# Antibody Fv designs against the Spo0A C-terminal domain-containing protein of Pumilibacter

The target, a sporulation initiation factor Spo0A C-terminal domain-containing protein: MEKQVTRMTVQRLLISLGVTPKSNGYRYLTSAIMIKLEKRPGDVTMLRLCEQLGAENNATAASVERSMRFAIERAYNLNKLSGINDLFNAYVITKSPTLSDFIMYLVEYLDSFYQFDDLRIV

The starting Fv, numbered sequentially along each chain: VH: EVQLQESGPGLVKPSQSLSLTCTVTGYSITDDFDWNWLRQLPGNKLEWMGYINYLGFTDYNPSLKRRISITRDTSKNQFFLQLNSVTTEDTATYYCARNSYDLPGAMEYWGQGTSVTVSS VL: DIQMTQTTSSLSASLGDRVTISCRASQDIEKFLNWYQQKPDGTVKLLIYYASKLQSGVPSRFSGSGSGTDYSLTISNLDQDDIATYFCQQAEDDVLTFGGGTKLEIK

Structure prediction before any mutation:
Amino acid sequence: MEKQVTRMTVQRLLISLGVTPKSNGYRYLTSAIMIKLEKRPGDVTMLRLCEQLGAENNATAASVERSMRFAIERAYNLNKLSGINDLFNAYVITKSPTLSDFIMYLVEYLDSFYQFDDLRIV
Amino acid sequence: EVQLQESGPGLVKPSQSLSLTCTVTGYSITDDFDWNWLRQLPGNKLEWMGYINYLGFTDYNPSLKRRISITRDTSKNQFFLQLNSVTTEDTATYYCARNSYDLPGAMEYWGQGTSVTVSS
Amino acid sequence: DIQMTQTTSSLSASLGDRVTISCRASQDIEKFLNWYQQKPDGTVKLLIYYASKLQSGVPSRFSGSGSGTDYSLTISNLDQDDIATYFCQQAEDDVLTFGGGTKLEIK
């Protein structure tokens, strides 16, 4: 029985890291991570990702990019992003991650670790 | 280590266009961040004008939206301000700035500023 | 647009003093408030971001506080190098706006 990564899986992970539905970037980050999980590594640039999400949501690519960064920044300033370290059982976050790095960490966890991980690492 | 330097003409005639260059050293403008223009009008009025980000996307202050254009030349590591149809109300010190790694709305590195006078 | 108000435009103090500069937003900005120092030569430095977080390389005698609509910058043990104009700026909205500045002078 294989754990399935769904949109809800991504949403619950984001909420646990302090990216909540009240954040403008919540929906965009959910979709961005889902798109990255479905594509080969390197096939989707940040540029194309923001353009696609802008088109799908009747928003500019600039607005999409900034909304996602703002959501990460808010979560970091609320001291919630240290939860990424728990996902990898390692000290990987020492300061606010870039948008690209944040997406990369979550995609890596969901693609490589989630299948074999317990819901609680403790 | 990251440095920004404004350059351009200090005098512009009304109804013409104001054009400024920001030269960036110590960091590539395509790697990350928002690359902003700001100005300080008489009476200590600081105004955020807009940015071009590392992906080439732009966002502008709505008060300037119909007159402003921000572009870049990535091969020279420069970004540019163009403000059209200027009046004497556009007389200001103009700054370029890079936002903060930890808070995108905070301006971490500033250029020295360049004074622009709009006069006949 | 969110309006930022610094009601005190000029402040005079002595070396070694503790001064507090106030800033008020027209609506709740959820601590997305930054402080800048502009020296007389026009150079600008970020001092404080997110209401209370000290920018790297800024002396610990600078501190920020506040929430909601009311914020303040405190400078302890005032030094001659602190002669400057201090600006608050909100980053809650996409359109970034600044206070009118508070000029600090040493008696």

All structures and binding effects described here were computed, not measured.

1. The first design made the change VH N53->S in CDR-H2, where the asparagine only grazed target E65. The result was a large predicted loss, and the starting Fv remained the running best. No reliable pose emerged. So light a contact hardly explained the loss, and the asparagine may instead have supported the shape of its loop.

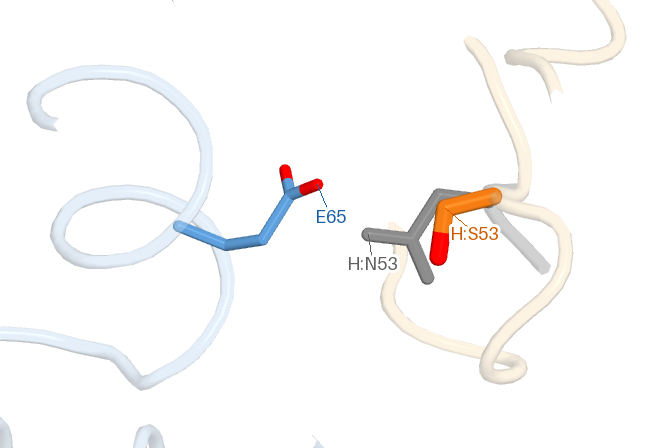
VH N53->S is shown beside target E65, with the old side chain in gray, the new one in orange and the target in blue. Dashes in these pictures mark polar contacts in a single prediction; some don't hold up in repeat predictions, and the text doesn't count them.

2. VH Y51->S replaced a CDR-H2 tyrosine lying at the edge of contact with target A62 and R66. Predicted binding was sharply reduced, and the change was dropped. The complex could not be modelled with confidence, but removing a large ring plausibly left a gap beneath the binding loops.

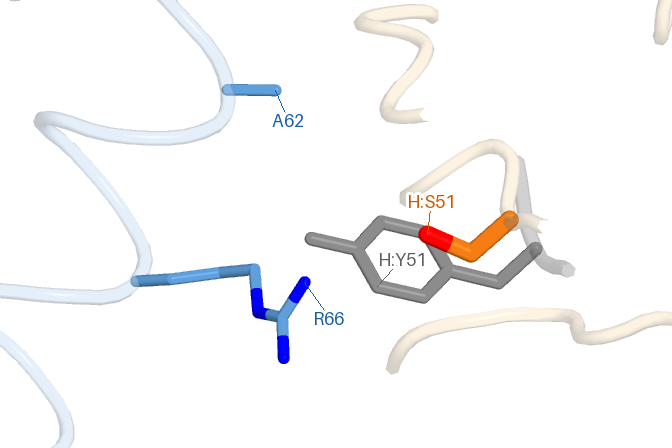
VH Y51->S is shown with target A62 and R66.

3. VH N53->Y put an aromatic ring in place of the asparagine that brushed target E65. This was predicted to be very damaging and was discarded. Again there was no dependable pose. With both a smaller and a larger residue faring badly, the position seemed to need asparagine's particular shape or hydrogen bonding.

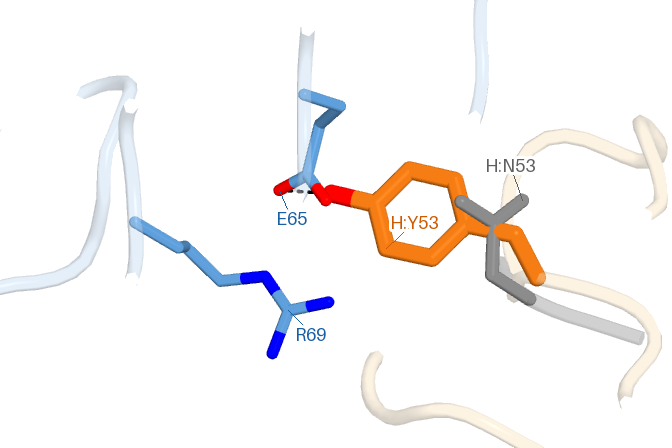
VH N53->Y is shown with target E65 and R69.

4. In CDR-H1, VH D32->N neutralized an aspartate that made marginal contact with target T98. Predicted binding was improved, and this design became the running best. The asparagine touched T98 just as lightly, while VH Y101 lost its packing against that residue. The contacts did not explain the gain, though shedding an unpaired charge near the interface may have helped.

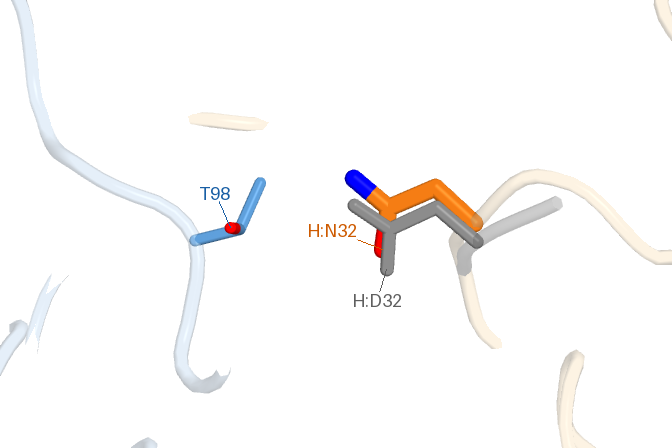
VH D32->N is shown with target T98.

5. VH N53->S was tried again, now alongside VH N32, with the original asparagine still just reaching target E65. A large predicted loss followed, and the change was set aside. No convincing pose was found, so the CDR-H1 change had evidently not relieved the need for N53.

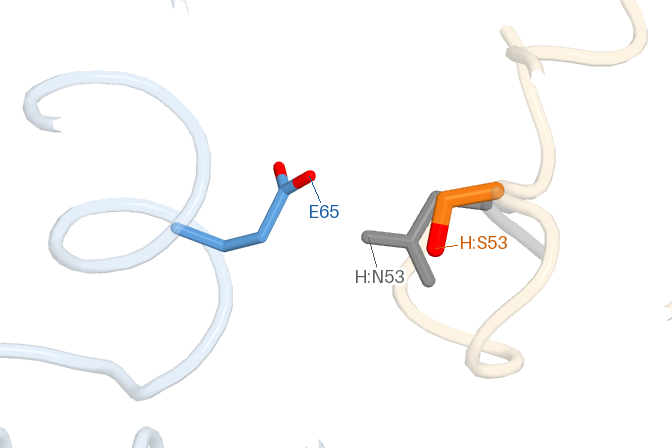
VH N53->S is shown near target E65.

6. VH N53->G removed the side chain that skimmed target E65 altogether. Predicted binding was greatly reduced, leaving the running best as it was. This variant also lacked a trustworthy pose. Glycine can adopt the unusual backbone angles that asparagine often takes in turns, so the result suggested that the amide itself mattered.

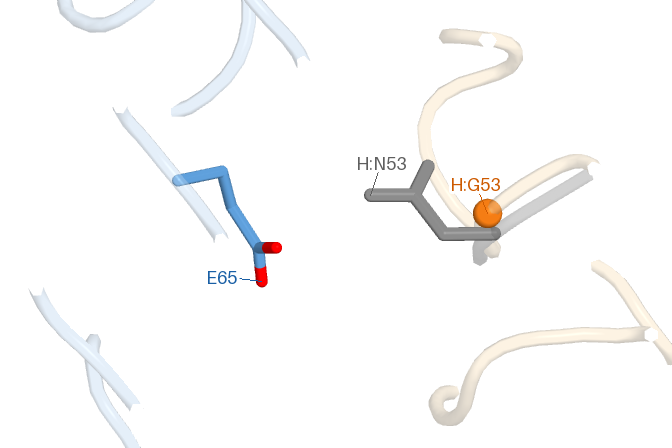
VH N53->G is shown with target E65.

7. VH Y51->L exchanged the tyrosine, which in the running best rested against target R66, for an aliphatic residue. The change was predicted to be severely damaging and was not kept. The model could not place the antibody reliably. Taken with the serine result, this suggested that hydrophobicity alone could not substitute for a flat ring.

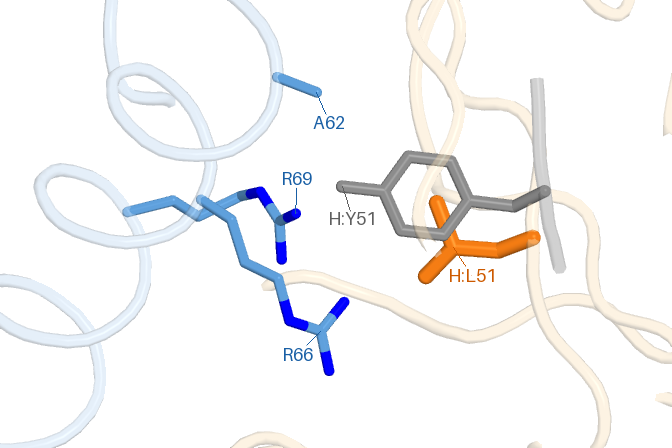
VH Y51->L is shown with target A62, R66 and R69.

8. VH Y54->N shortened a CDR-H2 residue that hydrogen-bonded to target E65. It brought a large predicted loss and was abandoned. No secure pose was available to inspect. Asparagine can also donate a hydrogen bond, but it probably lacked the reach and surface of the tyrosine.

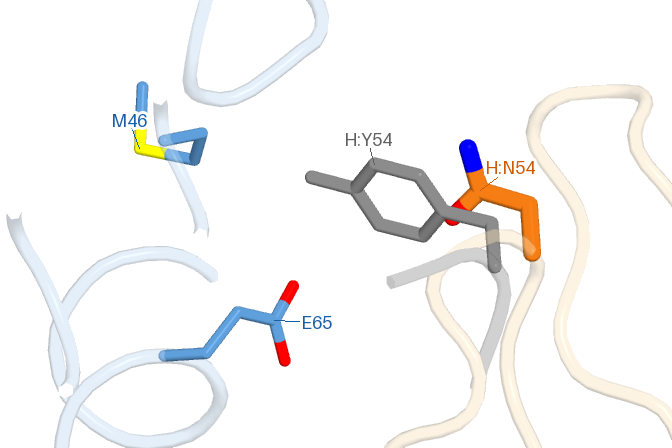
VH Y54->N is shown with target M46 and E65.

9. VH L55->I swapped in an isomer of the CDR-H2 leucine that nestled against target M46 and L47. Predicted binding was much reduced, so leucine stayed. The pose was left uncertain. Isoleucine branches right next to the backbone, which may have strained the loop or spoiled the fit to this hydrophobic patch.

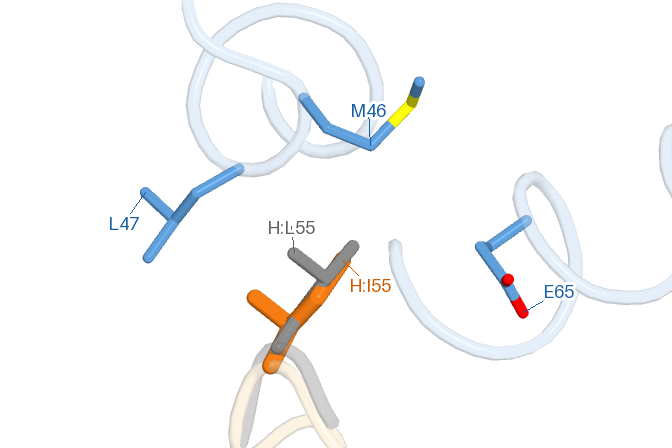
VH L55->I is shown with target M46, L47 and E65.

10. In CDR-H3, VH G105->F added a ring where glycine had scarcely met target R66. This was predicted to be advantageous, and it joined VH N32 in the running best. The phenylalanine packed against target R66, R69 and F70, and VH Y101 regained its contact with target T98. The ring probably filled vacant space, since both an aromatic neighbor and the long stems of arginines offer good surfaces for packing.

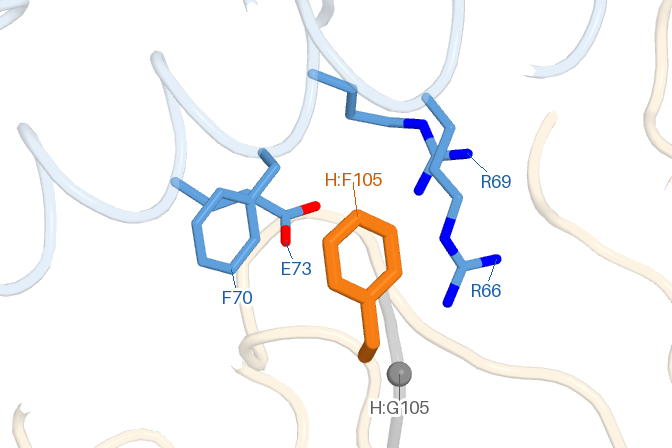
VH G105->F is shown with target R66, R69, F70 and E73.

11. VL E30->S replaced a CDR-L1 glutamate that formed a salt bridge with target R74. The outcome was a predicted loss, and glutamate was retained. Serine made only faint contact with R74. Elsewhere, target R66 gained a salt bridge from VH D59 and a backbone hydrogen bond with VL D94, but these apparently did not make up for the missing charge pair.

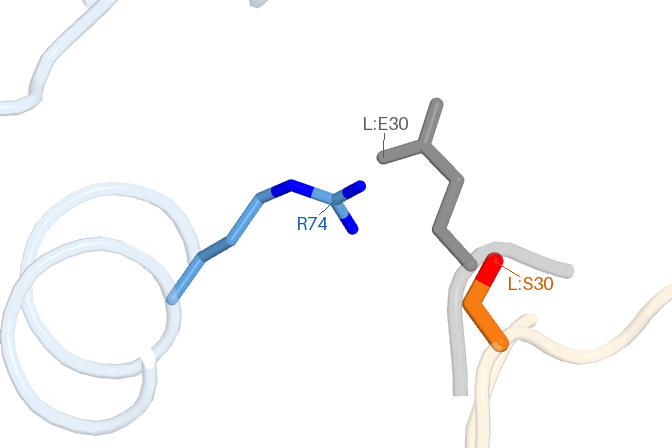
VL E30->S is shown with target R74.

12. VH D34->K reversed the charge of a CDR-H1 aspartate that paired with target R69 while sitting near the like-charged target E65. Predicted binding was drastically reduced, and the change was rejected. No credible pose resulted. Any attraction to E65 was probably outweighed by losing the salt bridge and putting a long, positive side chain near target R66 and R69.

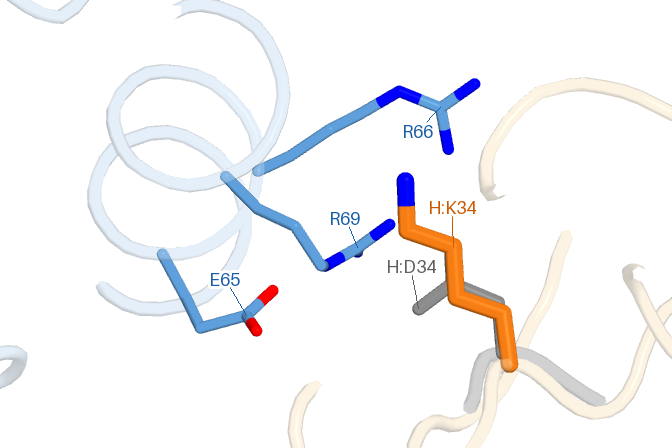
VH D34->K is shown with target E65, R66 and R69, with the variant laid onto the earlier design's pose.

13. VH F57->L altered a CDR-H2 phenylalanine that spread across target L47, C50, E51, A61 and A62. There was a predicted gain, and the change was carried into the running best. Leucine kept the contacts with L47, A61 and A62 but no longer packed against C50 or E51. The smaller side chain may have sat more comfortably on the nonpolar part of the patch, a reminder that a wider footprint need not mean a better fit.

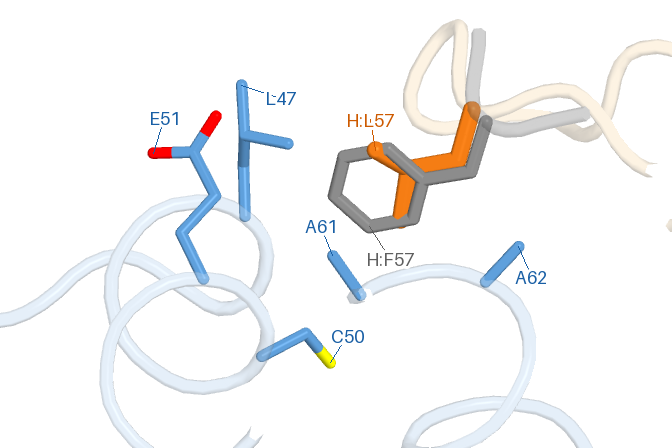
VH F57->L is shown with target L47, C50, E51, A61 and A62.

14. VH P104->S replaced a CDR-H3 proline that leaned on target F70 and E73. Predicted binding was improved, making this the new running best. Serine hydrogen-bonded to target E73 and N77 and also made a backbone hydrogen bond to E73. In addition, VH F105 now packed against E73, and VH Y54 against target E65. Proline has neither a backbone NH nor a hydroxyl, so serine probably suited this polar stretch of helix better.

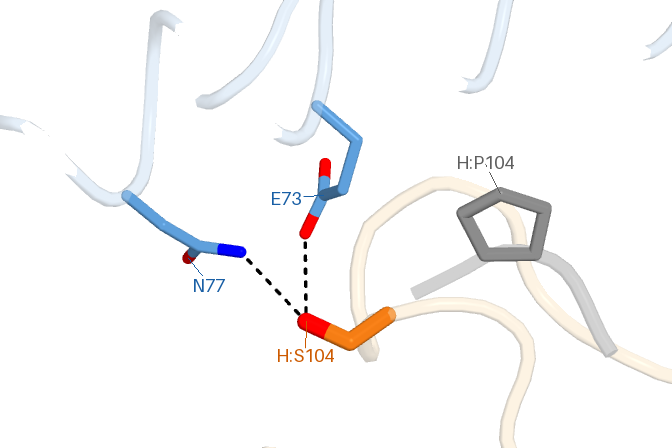
VH P104->S is shown with target E73 and N77, with the old binder laid onto the new pose.

15. VH Y51->F removed the hydroxyl from the tyrosine, which by now lay against target A62. The change was predicted to be tolerated, with no clear advantage, so the running best kept tyrosine. Phenylalanine held the A62 contact, and VH D59 also came to pack there. Set against the serine and leucine results, this pointed to the ring as the important feature and the hydroxyl as dispensable.

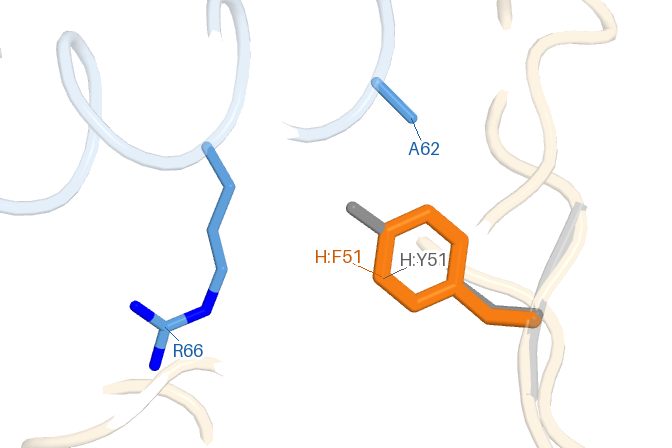
VH Y51->F is shown with target A62 and R66.

16. VH L55->N put a polar residue in place of the leucine that contacted target M46 and L47. Predicted binding was reduced, and the change was not adopted. Asparagine still reached L47 but lost M46, and VH Y54 stopped packing against target E65. The loss was milder than with isoleucine, although on a different running best. Asparagine branches at the same point as leucine, so it may have preserved the shape while lacking the hydrophobicity.

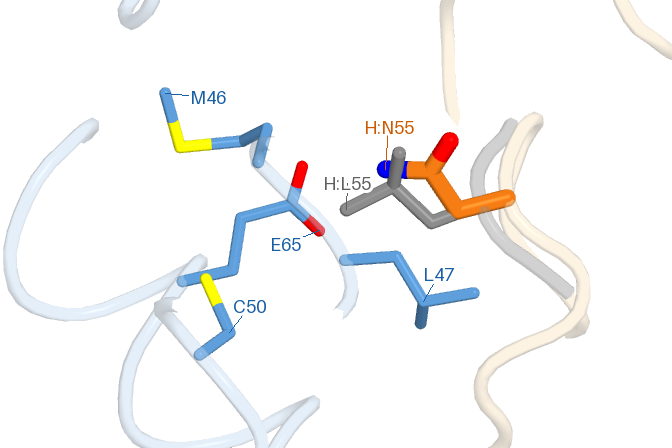
VH L55->N is shown with target M46, L47, C50 and E65.

17. VL E30->D shortened the glutamate, which now formed salt bridges with target K22 and R74. Predicted binding was essentially unchanged, and the running best stood. Aspartate kept the bridge to R74 but not the one to K22. Together with the serine result, this suggested that a negative charge facing R74 mattered more than side-chain length.

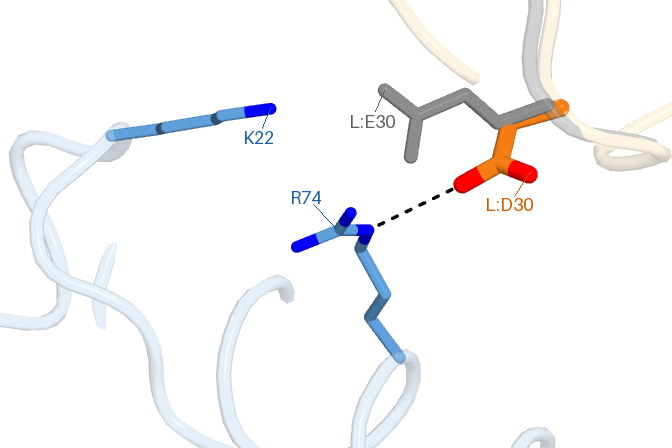
VL E30->D is shown with target K22 and R74.

The best design overall was design 14, which carried VH D32->N, G105->F, F57->L and P104->S. Its interface was modelled with confidence, and its predicted binding was greatly improved over the start.

Its sequence: VH: EVQLQESGPGLVKPSQSLSLTCTVTGYSITDNFDWNWLRQLPGNKLEWMGYINYLGLTDYNPSLKRRISITRDTSKNQFFLQLNSVTTEDTATYYCARNSYDLSFAMEYWGQGTSVTVSS VL: DIQMTQTTSSLSASLGDRVTISCRASQDIEKFLNWYQQKPDGTVKLLIYYASKLQSGVPSRFSGSGSGTDYSLTISNLDQDDIATYFCQQAEDDVLTFGGGTKLEIK

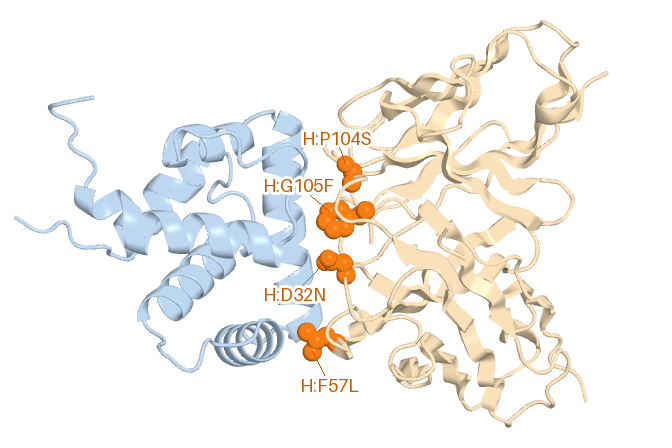
The final complex is shown with the target in pale blue, the Fv in pale orange and the side chains that differ from the start as orange spheres.

The predictions favored a binder that matched the chemistry along the target helix from A61 to N77. Its arginines called for acidic partners: VH D34 for R69, an acid of either length at VL 30 for R74, and VL D94, which was never varied, for R66. The surface around target R69 and F70 favored a ring at VH 105, while target E73 and N77 favored a small hydrogen-bonding residue at VH 104. VL F32, Y50 and K53 also contacted this end of the helix, and VH Y101 met the target loop at P97 and T98, but none of them was tested.

On the CDR-H2 side, the predictions favored leucines at VH 55 and 57 against the patch of target M46, L47, A61 and A62. They also favored an aromatic ring at VH 51, tyrosine at VH 54 for target E65, and asparagine at VH 53 despite its slight contact. In CDR-H1, neutral asparagine was preferred to aspartate at VH 32. The changes to avoid, by these predictions, were replacing VH N53, losing the rings at VH 51 or 54, putting a beta-branched or polar residue at VH 55, and removing or reversing the negative charges facing target R69 and R74.